# Nanobody variants against cobalt-precorrin-2 C(20)-methyltransferase

The target is cobalt-precorrin-2 C(20)-methyltransferase from Bacillota.

Target sequence: MGKLYGIGVGSGDSDLLTIRAVRTLEKLDVLYTPQAKKGGESTAMGIVSDYLREDLIVKERHFPMNYNDDEKIEAWDMISREIEIDVKEGLHVGFITLGDPMVYSTYVYLLERLINKIEIETIPGISSFINISSSNNFPLVMDRESLAVVSCTDKFDRLSYYVDDFDCLVLMKVYKNFKDVVDLIVKKELSKNAIMVSNSSMENEIVYEDISEALKLEKVPYFSTILINKKWKRK

Starting nanobody sequence: QWQLVESGGGLVQAGGSLRLSCTASGFTFKDYLAGWYRQTAGNEREWVAFITNRKATLYADSVKGRFTISRDNAKNTVYLQMNSLKPEDTAVYYCAAAGIRTTKVSWGQGTPVTVSS

All structures and binding outcomes described here are computed, and none is measured by experiment.

## T52Y + L58E

This CDR2 mutant is predicted to be very damaging relative to the starting design. Originally, binder T52 grazes target I85, while L58 rests against R81, E84 and I85 on a target helix. The mutant cannot be placed reliably. Glutamate may be repelled by target E84, or tyrosine may be too bulky, but the pair does not separate these effects. The starting design remains the current lead.

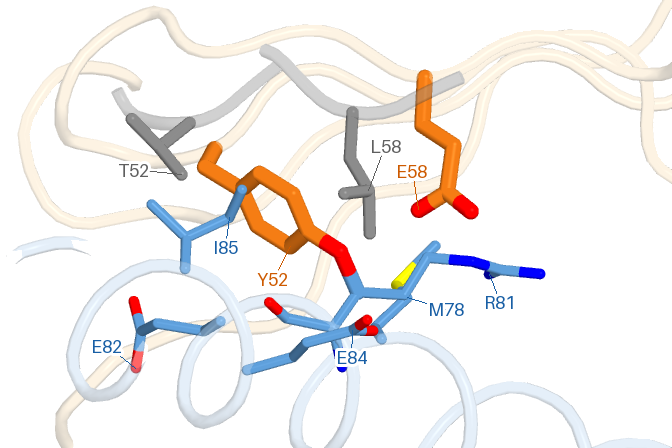
T52Y + L58E near target R81, E84 and I85, with old side chains gray, new ones orange and target residues blue. Throughout, dashed lines are the polar contacts of just the one model drawn; the text goes by what most predictions agree on, which may be fewer bonds.

## I100L + R101S

With these CDR3 swaps, the modelled interaction gets stronger. Leucine lies against target strand residue R61, as isoleucine does. Serine gives up the salt bridge from binder R101 to target E60 and only brushes target Q35. The bridge therefore appears dispensable, although the contacts do not explain the gain. Both swaps are carried forward.

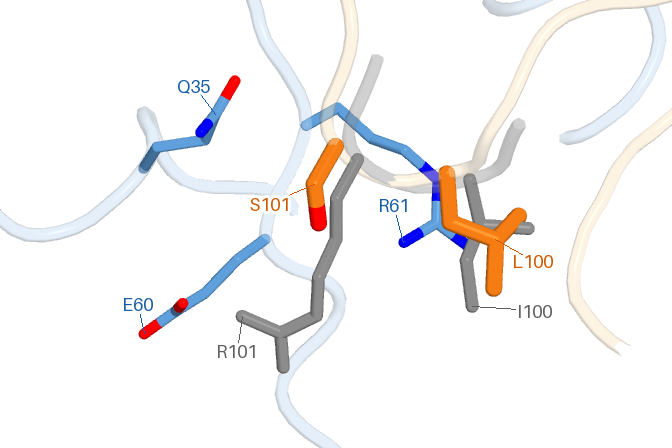
I100L + R101S beside target Q35, E60 and R61.

## L100Q + S101N

This pair is expected to hurt compared with the current lead. Glutamine keeps little of leucine's contact with target R61, and asparagine only skims target Q35, E60, R61 and H62. Binder V105 gains contact with target M78, but the loss of nonpolar packing at position 100 may outweigh it. Neither swap is kept.

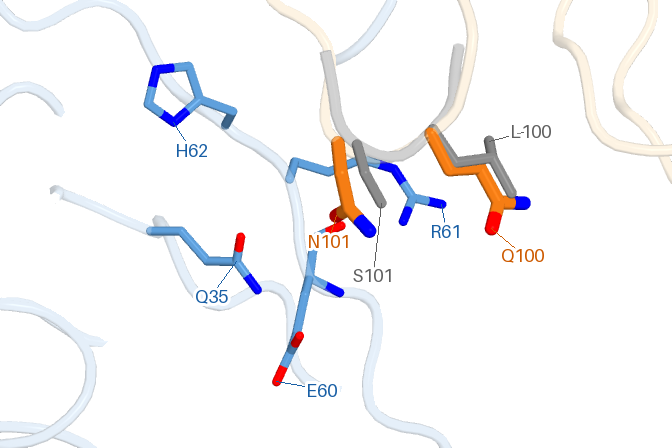
L100Q + S101N with target Q35, E60, R61 and H62.

## L33G + A56Y

The predicted effect is strongly negative, and the mutant is dropped. In the current lead, CDR1 residue L33 sits against target M78 and E82, and CDR2 residue A56 against target I85. The mutant has no dependable binding geometry. Glycine removes a side chain and adds flexibility, while tyrosine may crowd the helix, so either could be responsible.

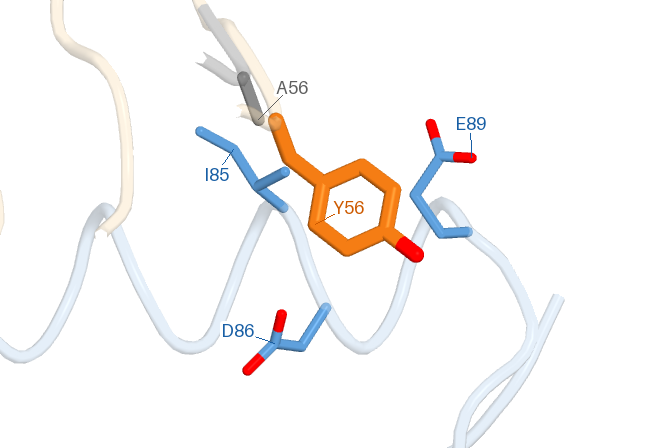
A56Y near target I85, D86 and E89.

## R54K + T57A

These CDR2 swaps are predicted to be tolerated, with essentially no change. Binder R54 lies near the similarly charged target K59, whereas lysine has no persistent target contact. Threonine and alanine at position 57 both touch target I85 only lightly. Both positions seem peripheral, and the current lead stays as it is.

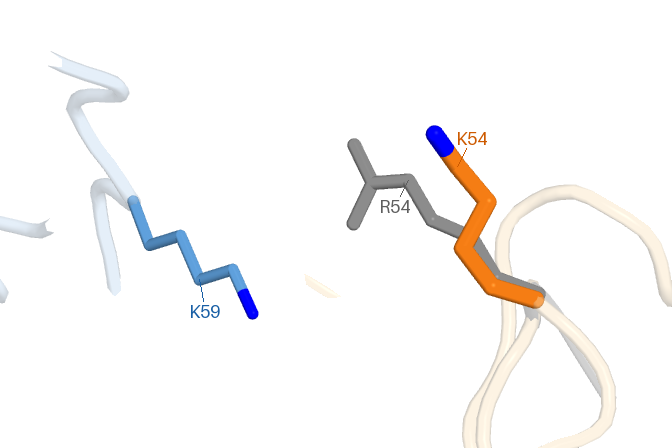
R54K beside target K59.

## T57D + L100R

By the model, this mutant is much less likely to bind. Its position on the target is uncertain, so only the old contacts offer clues. Arginine brings a positive charge to where binder L100 meets target R61, making repulsion plausible. Aspartate may also be poorly suited beside the nonpolar target I85. The swaps are discarded.

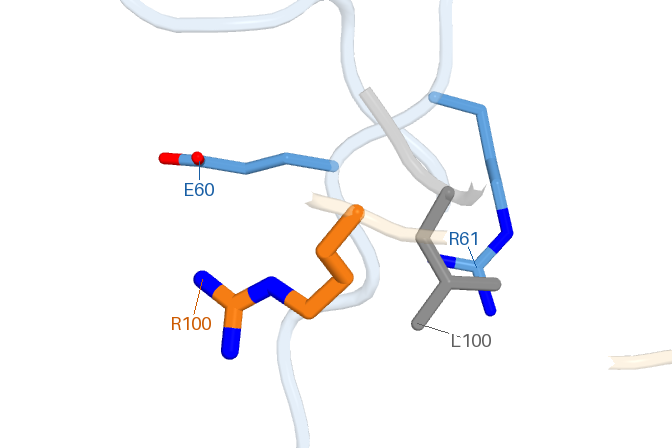
L100R near target E60 and R61.

## F50K

This single CDR2 swap is expected to hurt severely and is not retained. Binder F50 lies across target M78, R81, E82 and I85, and with lysine the model finds no convincing complex. A flexible, charged chain probably cannot replace the broad ring that covers these neighbouring turns of the helix.

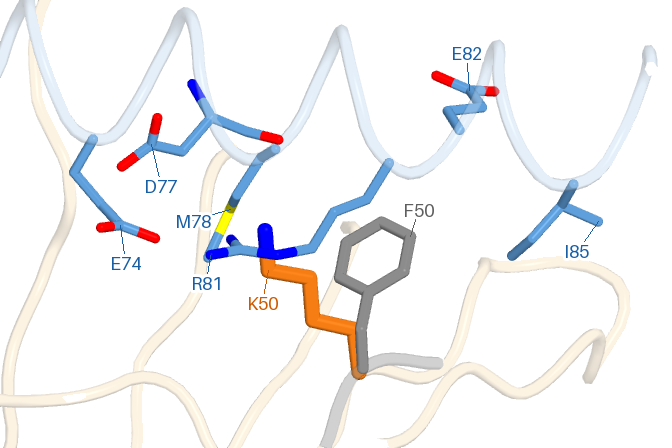
F50K laid onto the earlier design's pose, near target M78, R81, E82 and I85.

## T52I + L58Y

The modelled interaction gets far weaker. In the current lead, binder T52 brushes target E82 and I85, and L58 fits against target R81, E84 and I85. The mutant yields no trustworthy arrangement. Both replacements are larger and may fit poorly against the helix, even though they offer nonpolar surface. Neither is adopted.

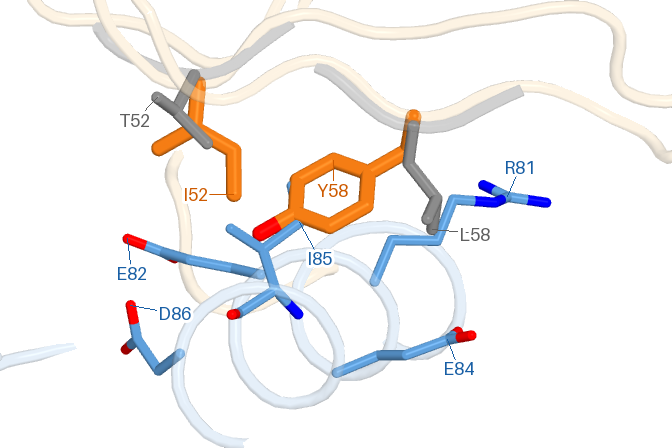
T52I + L58Y laid onto the earlier design's pose, with target R81, E82, E84 and I85.

## G35L + L100W

This combination is predicted to be highly damaging and is set aside. Before the swaps, binder G35 in CDR1 just reaches target M78, and L100 leans on target R61. Afterwards, the nanobody cannot be positioned with confidence. There may be too little room for leucine at 35, for tryptophan at 100, or for both.

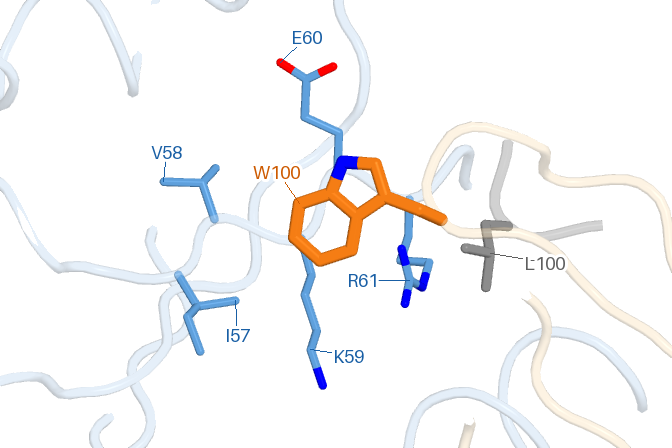
L100W alongside target K59, E60 and R61.

## L58N + L100F

The predicted effect is large and negative, with no reliable complex to inspect. Asparagine offers less nonpolar surface than binder L58 to target I85 and the carbon stems of R81 and E84. Phenylalanine may also fit target R61 less well than leucine does. The two effects cannot be separated, and the current lead stands.

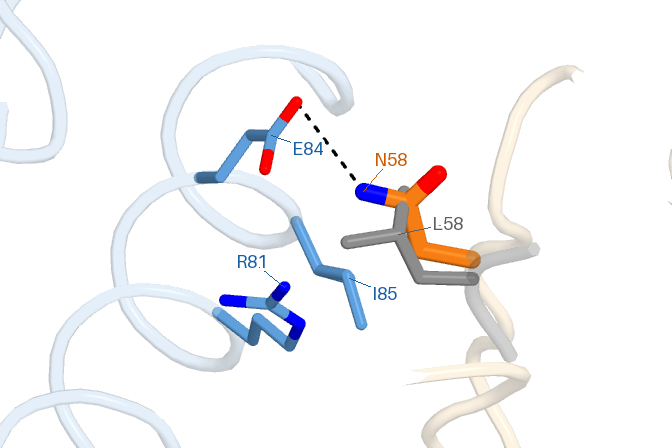
L58N beside target R81, E84 and I85.

## A98L

This CDR3 swap is predicted to be highly advantageous. Alanine scarcely reaches target M78, whereas leucine settles against A75, M78 and I79 on the helix. Binder K104 also gains a salt bridge to target D69 and contacts with E71 and K72. The longer side chain probably fills unused space over a hydrophobic patch, shielding it from water and perhaps helping to seat the rest of the loop. As the only swap, A98L accounts for the gain, and the mutant becomes the current lead.

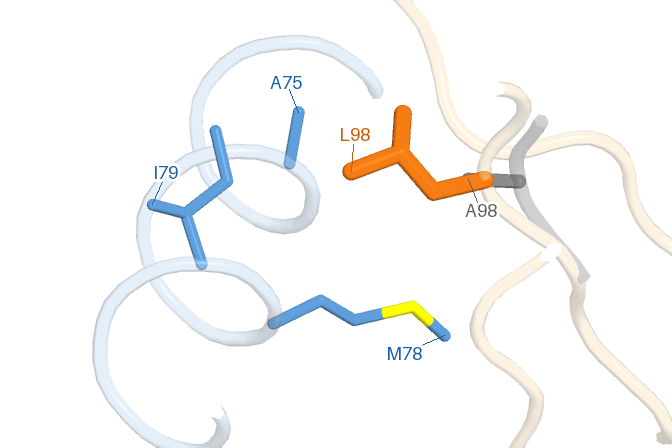
A98L with target A75, M78 and I79.

## F50Q + K104Y

These swaps make the modelled interaction much weaker. Glutamine still contacts target M78 and R81 and forms a hydrogen bond to the M78 backbone, but loses the ring's packing against E82 and I85. Tyrosine has no lasting target contact, forfeiting the salt bridge and packing of binder K104.

Elsewhere, binder Y37 and V105 lose hydrogen bonds to target E74 and E71, respectively, and binder A56 no longer rests on target I85. The new hydrogen bond seems insufficient to offset such widespread losses. Neither swap is kept.

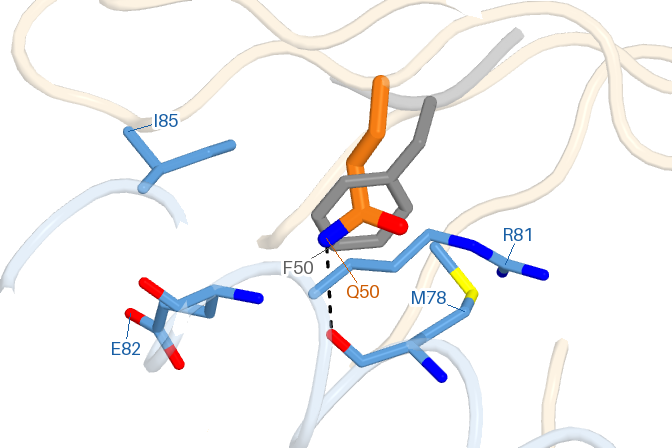
F50Q among target M78, R81, E82 and I85.

## T52S + T103R

This mutant is far less likely to bind, by the model, and is not carried forward. Serine loses threonine's faint contacts with target E82 and I85, while arginine preserves the packing against target loop residue H62. The backbone hydrogen bond between binder V105 and target E71 disappears. Arginine may displace CDR3, although these modest contact changes do not fully explain so large a decline.

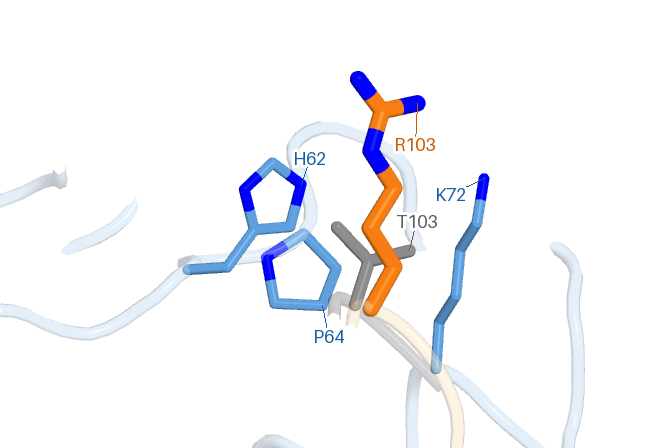
T103R near target H62, P64 and K72.

## F50W + V105T

Together, these swaps are expected to hurt greatly, and the model cannot settle on a placement. Tryptophan is aromatic but may be too large for the site that binder F50 occupies on the helix. Threonine adds a hydroxyl where binder V105 meets target E74, A75 and M78, and could also disturb its backbone bond to target E71. The current lead is unchanged.

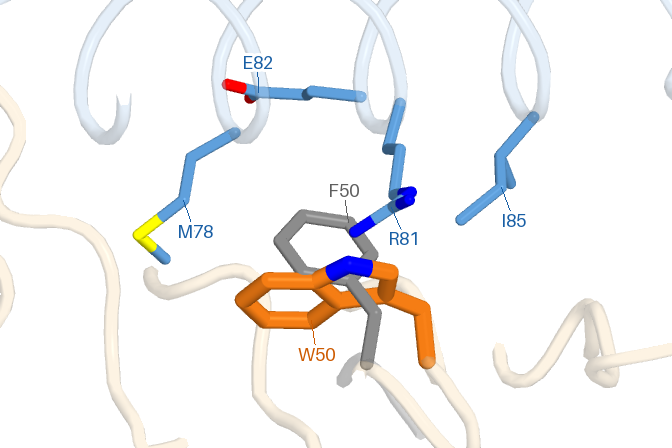
F50W with target M78, R81, E82 and I85.

## L33N + T103G

The predicted effect is positive. Asparagine replaces leucine's packing against target M78 and E82 with a hydrogen bond to E82, whose carboxylate suits an amide donor. Glycine gives up threonine's close contact with target H62 and only grazes H62, E71 and A75.

Binder Y37 gains packing against target E74, and binder S101 gains a backbone hydrogen bond to target Q35. In exchange, binder L98 loses contact with target I79, and binder K104 loses its bridge to target D69 and its packing against E71. The new polar contacts or a more flexible CDR3 may explain the benefit, but neither swap is tested alone. Both are kept.

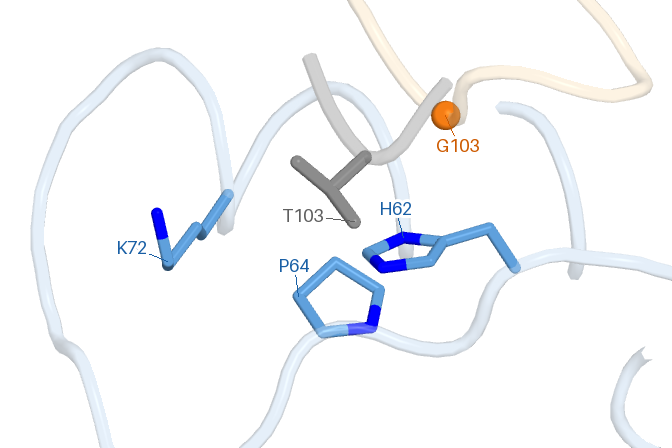
T103G near target H62, P64 and K72.

## L33N + A98L + I100L + R101S + T103G

The best design overall combines these swaps and, by the model, is far more likely to bind than the starting nanobody. Its interface is predicted with confidence.

Final sequence: QWQLVESGGGLVQAGGSLRLSCTASGFTFKDYNAGWYRQTAGNEREWVAFITNRKATLYADSVKGRFTISRDNAKNTVYLQMNSLKPEDTAVYYCAALGLSTGKVSWGQGTPVTVSS

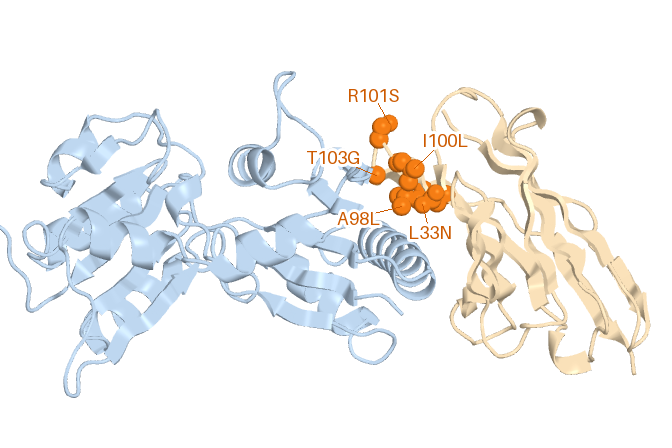
The whole final complex, with the target pale blue, the binder pale orange and side chains that differ from the start as orange spheres.

The predictions favor a binder that covers the target helix from E71 to I85 with well-fitted nonpolar side chains. The clearest evidence supports phenylalanine at binder position 50 and leucine at 98, both against target M78. Binder A56, L58 and V105 extend this surface. Framework residues Y37, W47 and W107, which are never varied, engage target E74 and R81.

Around this core, the model favors leucine at binder position 100 against target R61, a hydrogen-bond donor at 33 facing target E82, and small residues at 101 and 103. These preferences come from paired swaps and are less certain. Backbone hydrogen bonds tie CDR3 to target Q35 and E71, while its salt bridges appear expendable.

The predictions argue against replacing binder F50 with a charged or polar residue. More tentatively, they disfavor changing binder T52 or L58, adding bulk at 35, 50, 56 or 103, and placing polar, positively charged or aromatic side chains at 100.